Mutational trials of an antibody Fv against an Imm1 family immunity protein

The target was an Imm1 family immunity protein from the Burkholderia cepacia complex.

Target sequence: MNGKDCTSVVFSTDGETVFSARGGDDNRYVAFLAIATDDTFFTLIDPDKPDGECVDLVVGEQRGSYSMRQCVARATVIQAALHFCQFGKPDPSLNWQEG

Starting Fv, with heavy (HC) and light (LC) chains each numbered sequentially: VH: EVQLVESGGDLVKPGGSLKLSCAASGFKSKFSYYSWVRQTPDKRLEWVATIQTPASILYYPDTVKGRFTISRDNAKNTLYLQMSSLKSEDTAMYYCTRSRMDLPLLKGTIEYWGQGTSVTVSS VL: NIMMTQSPSSLAVSAGEKVTMNCKSSQSLLSSEYGKNYLAWYQQKPGQSPKLLIYWASTRYSGVPDRFTGSGSGTDFTLTISSVQTEDLAVYYCHQNLYLDSSTFGGGTKLEIK

Computed backbone of the complex, before any changes:
């Protein structure tokens, strides 16, 4: 890998609850879980990253500015995705920011 | 019932700074894209900045990147555009807009426009 | 960067006439993932903010009269007004929103009523 891998995954239950992850550049992913019926939004975070700093991530030729705390490793994303596929909920062993 | 109200437009000198506000009310869902779009004196429309709500992801064109910052105060349901290093070509009517966001990742079309706030950058 | 070119820049017609205006993009606006063209048309009447007319190239927004029709796919798009009314005096803009970091308007077509 030459540091240009990009990954985007989306899982949905009955069209109302969604897990989405984007990234892959330098093992940096952004993932969220949205519950449309409750208007609820959880963002997966890495609490070891500094608050208030941002990084640009390029996904599918789109560049966005993301908080460093939103940038999580692939392994964390996979764990969150597997829990979501099984239970349709945020993995309680991981760190989420509601809101 | 839904409303977007811009404020903060003014006359400023080149190199100056200005902060625009957009009060949003009457919208039921937290999920959206809010954008600033400006209309220059020759009537051309230019996208300026986008924030994905709930306040996660920011997007800018190269023309304003590094000079403009979009932000949102969640408690007040108010969006801001902080502008710095202003140039004469930044003279425009600035519109606050709201798009819907189709889940899971569908882009929304700009559905609502405010009335605009006027910014003039002149010596 | 997706360039948007509108033509003509202006035109004048009599009430009741058919009007066609065009919008061309420098690359396809068709999303293979969703099967939609991310092209919208906006109407801006004098002294007003733009208003949404058509989205996904051909879907009329709620409340838009049947005389407005959007068509086209890929890179070539058309807005047609089948029988122009006096209240249709406006500038019409096409807009692409295919990517979140690229959002581009055409230069507009000014419609005048003789």
């Amino acid at each position: 890998m030459n540091g240009k891998d990009c990954t985007s995954v989306v899982f949905s239950t009955d069209g109302e609850t969604v897990f989405s992850a984007r990234g892959g550049d330098d093992n940096r992913y952004v993932a969220f879980l949205a519950i449309a019926t409750d208007d609820t939004f959880f963002t997966l975070i890495d609490p070891d990253k500094p608050d208030g700093e941002c990084v640009d991530l390029v996904v599918g030729e789109q560049r966005g500015s993301y908080s460093m705390r939103q940038c999580v490793a692939r392994a964390t994303v996979i764990q969150a995705a597997l829990h979501f596929c099984q239970f349709g909920k945020p993995d309680p062993s991981l760190n989420w920011q509601e809101g | 019932e839904v409303q977007l109200v811009e404020s903060g437009g003014d006359l400023v000198k080149p190199g100056g700074s200005l902060k625009l506000s957009c009060a949003a009310s009457g919208f039921k869902s937290k999920f959206s894209y809010y954008s600033w779009v400006r209309q220059t004196p020759d009537k051309r429309l230019e996208w300026v900045a986008t924030i994905q709500t709930p306040a996660s992801i920011l997007y800018y064109p190269d023309t304003v990147k590094g000079r403009f910052t979009i932000s949102r105060d969640n408690a007040k349901n108010t969006l801001y555009l902080q502008m710095s290093s202003l140039k004469s070509e930044d003279t425009a009517m600035y519109y606050c807009t709201r798009s819907r966001m189709d889940l899971p990742l569908l882009k929304g079309t700009i559905e609502y426009w405010g009335q605009g706030t006027s910014v003039t950058v002149s010596s | 960067n997706i360039m948007m070119t509108q033509s003509p820049s202006s035109l004048a017609v009599s009430a009741g006439e058919k009007v066609t205006m065009n919008c061309k993009s420098s690359q396809s606006l068709l999303s293979s993932e969703y099967g939609k063209n991310y092209l919208a048309w906006y109407q801006q009447k004098p002294g007003q903010s733009p208003k949404l007319l058509i989205y996904w190239a051909s879907t009329r927004y709620s409340g838009v009269p049947d005389r407005f029709t959007g068509s086209g796919s890929g890179t070539d798009f058309t807005l047609t007004i089948s029988s122009v009314q006096t209240e249709d005096l406006a500038v019409y803009y096409c807009h692409q929103n295919l990517y979140l970091d690229s959002s581009t308007f055409g230069g507009g077509t000014k419609l005048e009523i003789k």

All structures and binding outcomes described here were predicted computationally, and none was measured experimentally.

In trial 1, S to T at HC position 56 and I to L at HC position 57 were predicted to make a poorer binder than the starting design. HC S56 had grazed target S65, and HC I57 had rested against target Y66. The mutant could not be placed reliably on the target, so its contacts offered no explanation.

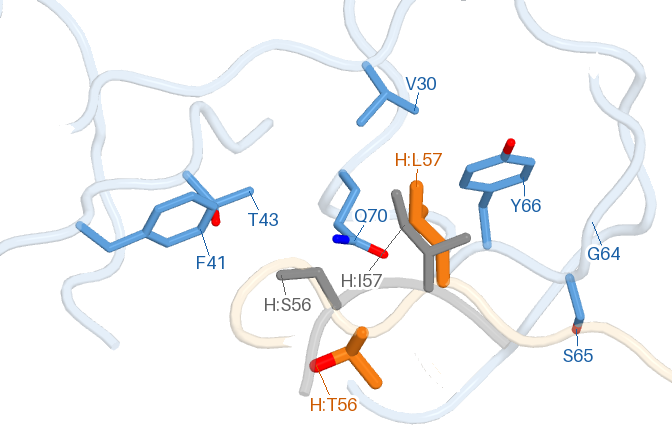
HC S56T and I57L near target S65, Y66 and Q70, with old side chains in gray, new ones in orange and target residues in blue. Each close-up shows one of several predicted models, with close polar atoms joined by dashes; a bond that most other predictions lack is treated as absent in the text.

In trial 2, F to I at HC position 31, introduced into the starting design, tightened predicted binding. HC F31 had lain against target D39 and F41, whereas I31 contacted only F41. A smaller, branched hydrophobic side chain may have fitted the target's ring better without crowding the aspartate. This design became the current lead.

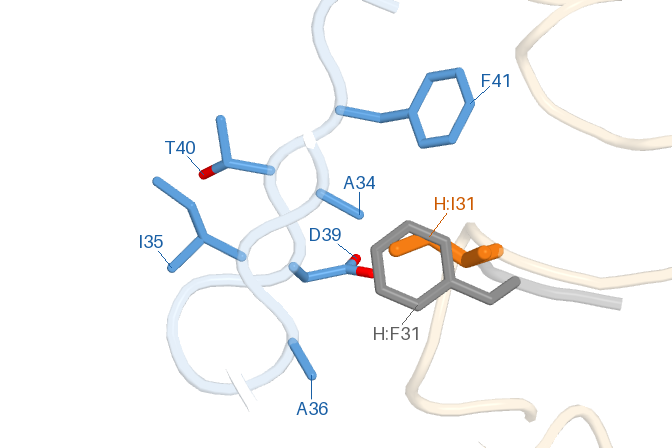
HC F31I near target D39, T40 and F41.

Trial 3 combined P to R at HC position 54 with Y to D at HC position 59: predicted binding fell sharply against the current lead, which was retained. HC P54 had contacted target F41 and G99, and HC Y59 had covered target R63 and G64. No dependable model of the mutant complex emerged. Replacing these rings with charged groups may have disrupted either patch.

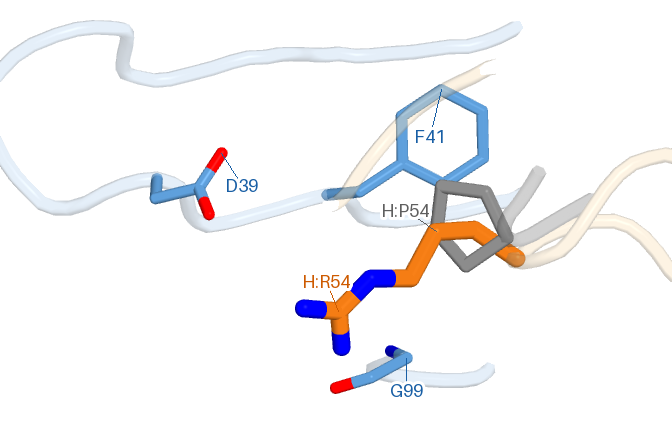
HC P54R near target D39, F41 and G99.

In trial 4, I to T at HC position 57 with E to K at LC position 33 came out far behind the current lead in the predictions and was dropped. HC I57 had contacted target Y66, and LC E33 had formed a salt bridge with target R22. The mutant's placement was uncertain, leaving reduced hydrophobic contact and charge repulsion as possible causes only.

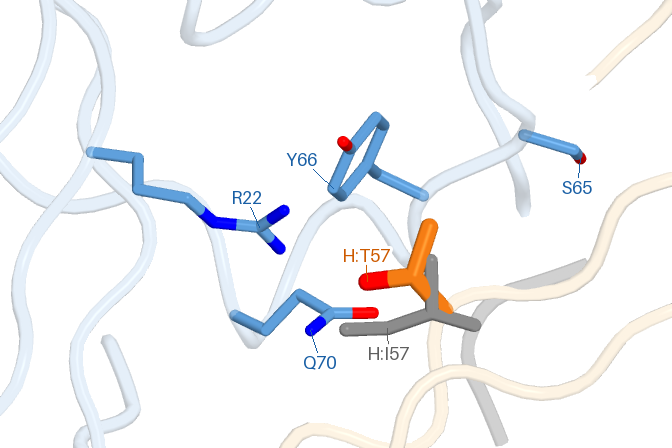
HC I57T with target R22, S65, Y66 and Q70.

In trial 5, S to N at HC position 56 and P to R at HC position 104 were predicted to strengthen binding. HC N56, like the serine, only brushed target S65. HC P104 had sat against target V18, while the longer arginine lightly touched target V10, S12, V18 and R22. New packing appeared between HC K30 and target G99, HC L103 and target A34, and HC L106 and target R22. Removing the proline may have let CDR-H3 settle more closely, although neither mutation was tested alone. Both entered the current lead.

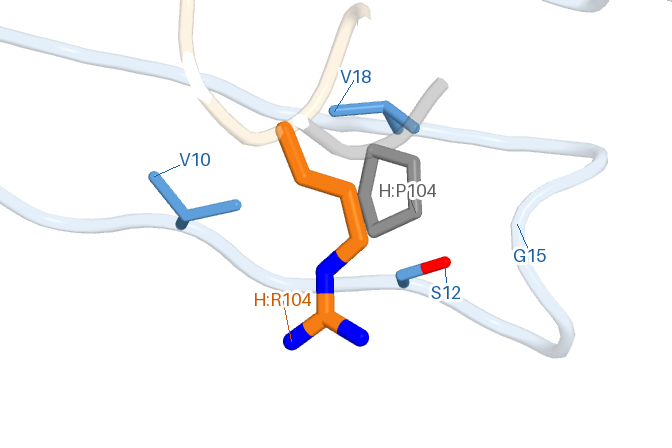
HC P104R near target V10, S12 and V18.

In trial 6, A to L at HC position 55 and I to T at HC position 57, applied to the current lead, strongly disfavored modelled binding and were discarded. HC L55 kept the backbone hydrogen bond to target Q70 but met target F32 and T43 instead of F41. HC T57 still lay against target Y66. The bulk of leucine or the polarity of threonine could have impaired the fit to this aromatic surface.

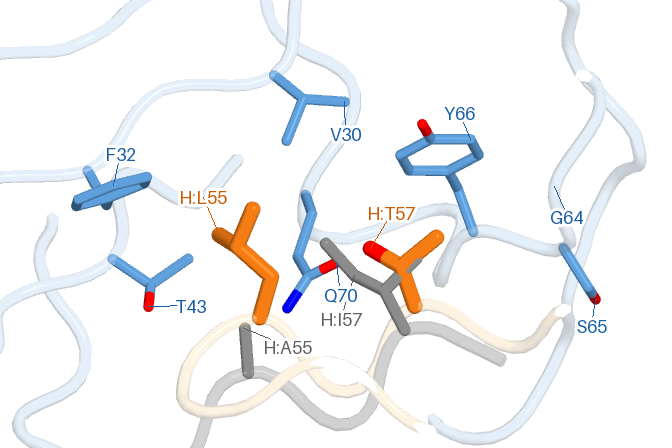
HC A55L and I57T near target F32, T43, Y66 and Q70.

In trial 7, N to V at HC position 56 and L to F at HC position 58 were predicted to leave a much poorer binder than the current lead. HC V56 skimmed target Q70 as well as S65, and HC F58 kept the main-chain hydrogen bond with target S65 while adding packing there. However, HC A55 lost its backbone hydrogen bond to target Q70, suggesting that CDR-H2 had shifted. Neither mutation was kept.

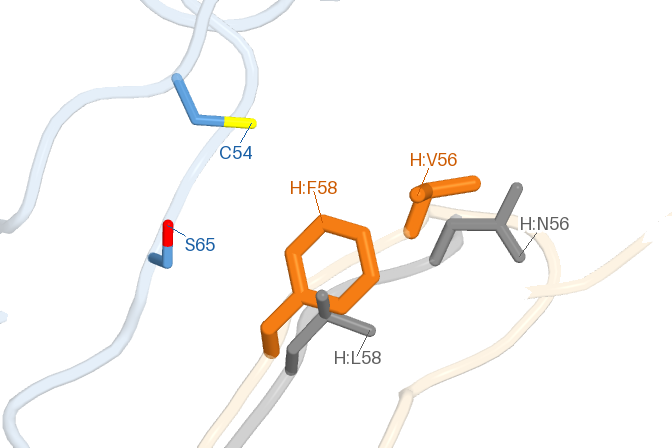
HC N56V and L58F near target C54 and S65.

In trial 8, I to V at HC position 31 and N back to S at HC position 56, engineered into the current lead, greatly loosened predicted binding and were rejected. HC V31 still contacted target F41, and HC S56 still grazed target S65. Farther away, HC L103 lost its packing with target V18, as did HC L106 with target R22. These losses may have mattered, but the local contacts did not explain them.

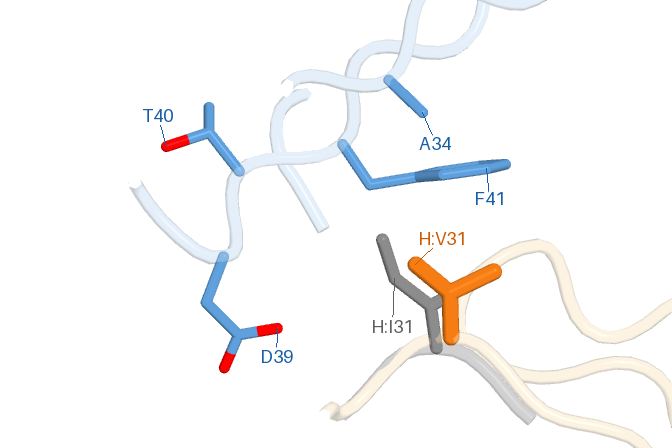
HC I31V near target A34, D39 and F41.

Trial 9 paired I to G at HC position 57 with Y to H at LC position 99: computed binding dropped steeply, and the current lead stood. Lacking a side chain, HC G57 traded packing against target Y66 for marginal contact with S65 and Y66. LC H99 retained target E61 and hydrogen-bonded to its backbone but lost target Q62. HC Y59 gained a hydrogen bond to target Y66, while HC K30 stopped packing against target G99. The new bonds apparently did not compensate for the lost packing.

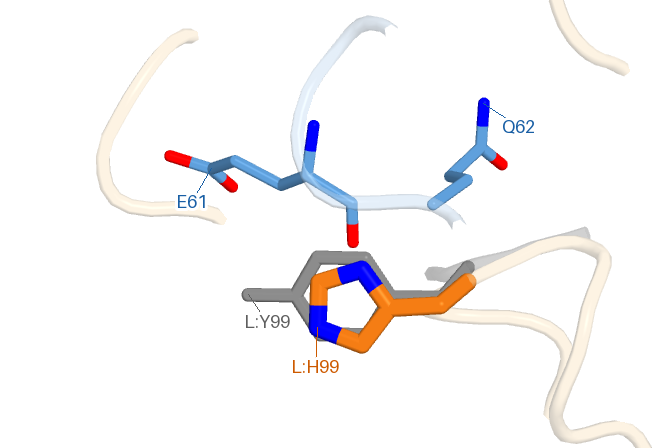
LC Y99H near target E61 and Q62.

In trial 10, K to Q at HC position 30 with L to Y at LC position 98 came out ahead of the current lead in predicted binding. The neutral HC Q30 preserved the lysine's hydrogen bonds and packing with target D39 but gave up target G99, suggesting that a positive charge was dispensable here. LC Y98, like the leucine, scarcely reached target Q62, and LC Y99 lost its packing with that residue. The contacts did not account for the gain. Both mutations were carried forward.

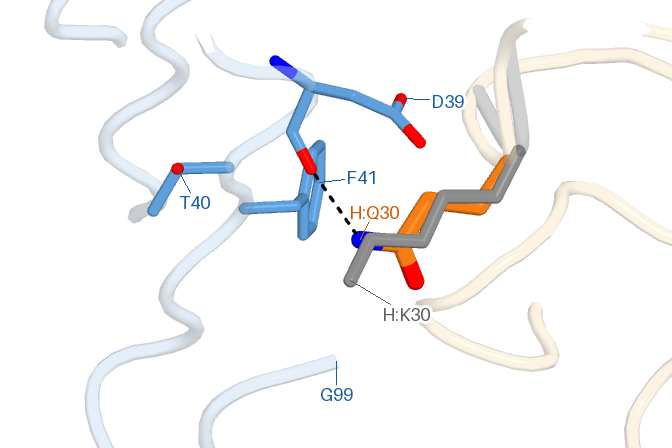
HC K30Q near target D39, F41 and G99.

In trial 11, Y to E at HC position 34 and T to N at LC position 59 were predicted to leave binding about unchanged. Consistent with this, neither position engaged the target steadily before or after. The current lead was kept.

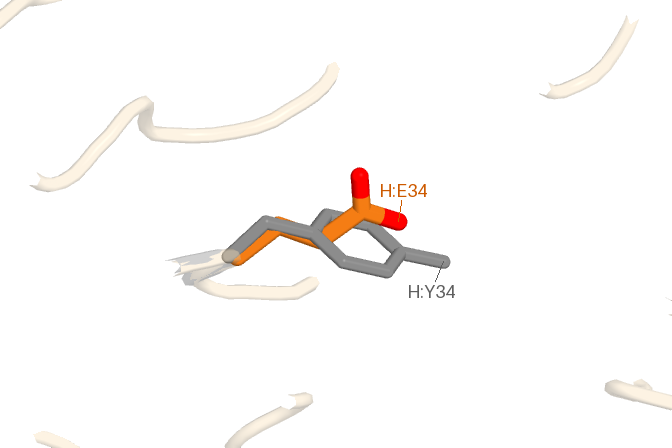
HC Y34E, with no target residue near enough to be drawn.

In trial 12, M to H at HC position 101 and E to K at LC position 33, applied to the current lead, strongly disfavored predicted binding and were set aside. Neither position held a stable target contact in the lead or the mutant, so direct contacts left the loss unexplained.

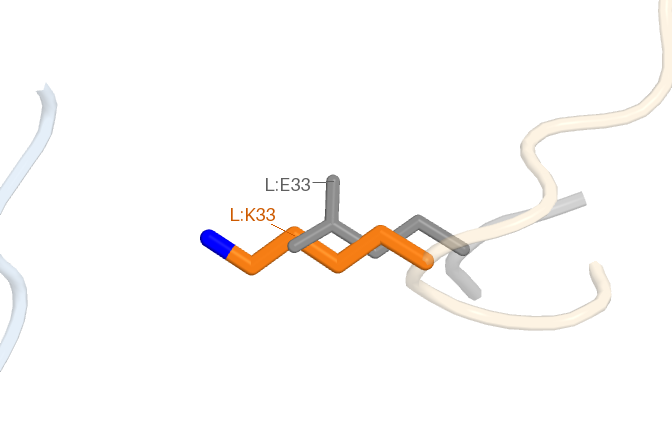
LC E33K, with no target residue near enough to be drawn.

In trial 13, L to D at HC position 106 and S to N at LC position 31 were predicted to give a far poorer binder than the current lead. HC L106 had nestled against target R22 and F32. The aspartate instead formed a salt bridge with R22, and HC R104 lost its packing with target V10. LC position 31 had no steady contact in either form. The ion pair probably could not replace the hydrophobic contact, though its effect was not isolated. Neither mutation was adopted.

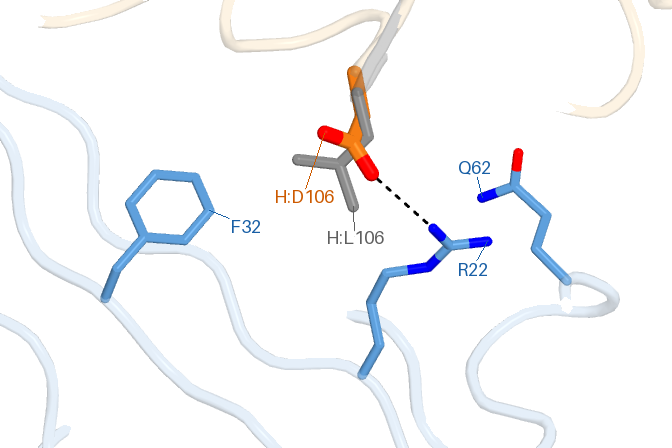
HC L106D near target R22, F32 and Q62.

In trial 14, A to Q at HC position 55, engineered into the current lead, roughly preserved predicted binding. Glutamine kept both the packing against target F41 and the backbone hydrogen bond to target Q70, so its extra length seemed to add little. Alanine was retained.

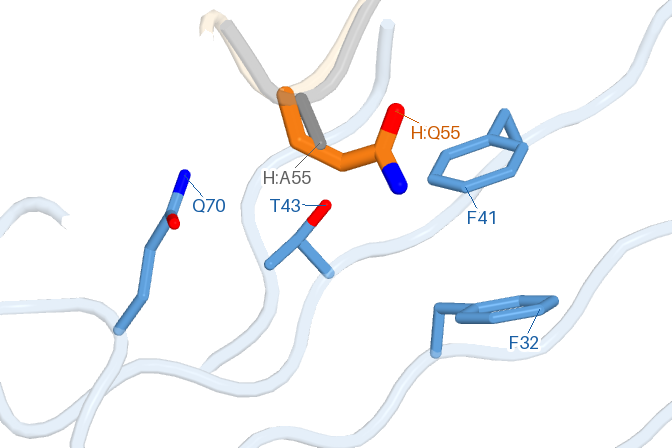
HC A55Q near target F32, F41 and Q70.

Trial 15 introduced Y to W at HC position 59: predicted binding stayed about level with the current lead. Tryptophan still covered target G64 but no longer R63, while LC Y99 regained contact with target Q62, perhaps offsetting the loss. Tyrosine was retained.

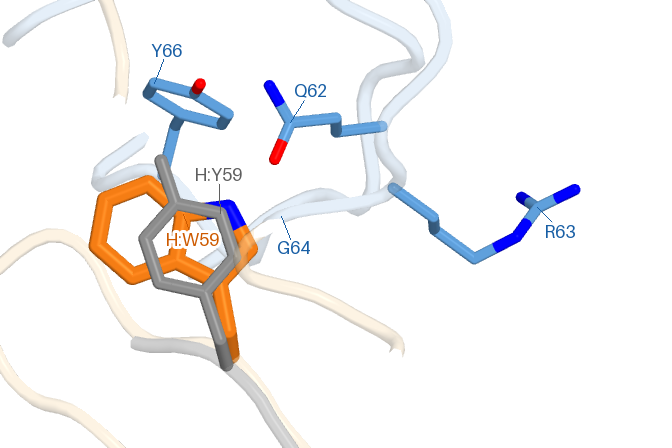
HC Y59W near target Q62, R63 and G64.

The best design was that of trial 10, carrying HC K30Q, F31I, S56N and P104R and LC L98Y. It was predicted to bind far better than the starting Fv, with moderate confidence in the modelled interface.

Final sequence: VH: EVQLVESGGDLVKPGGSLKLSCAASGFKSQISYYSWVRQTPDKRLEWVATIQTPANILYYPDTVKGRFTISRDNAKNTLYLQMSSLKSEDTAMYYCTRSRMDLRLLKGTIEYWGQGTSVTVSS VL: NIMMTQSPSSLAVSAGEKVTMNCKSSQSLLSSEYGKNYLAWYQQKPGQSPKLLIYWASTRYSGVPDRFTGSGSGTDFTLTISSVQTEDLAVYYCHQNYYLDSSTFGGGTKLEIK

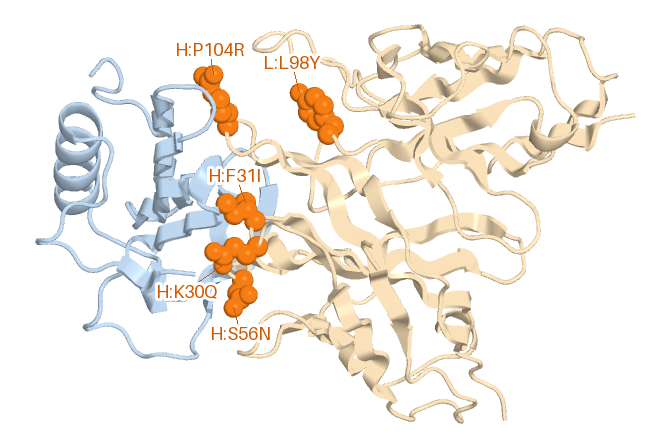
The final complex, with the target in pale blue, the binder in pale orange and side chains that differ from the start as orange spheres.

Overall, the predictions favored hydrogen bonds from HC S29 and Q30 to target D39, and compact nonpolar residues around target F41: HC I31, P54 and A55. Isoleucine at HC 31 was the only improvement shown in isolation, and glutamine was tolerated at HC 55. The favored interface also placed hydrophobic HC I57 on target Y66, an aromatic HC 59 on target G64, and HC L103, R104 and L106 across target V10, V18, R22 and F32. Hydrogen bonds involving backbone joined HC A55 and L58 to target Q70 and S65, and LC L100 and D101 to target Q62 and R63, while HC K65 formed a salt bridge with target D56. The predictions disfavored designs that replaced HC I57, put R at HC 54 or D at HC 59 or 106, or reversed the charge of LC E33, as well as those with HC V31, L55 or F58. Each of these cautions rested on paired mutations.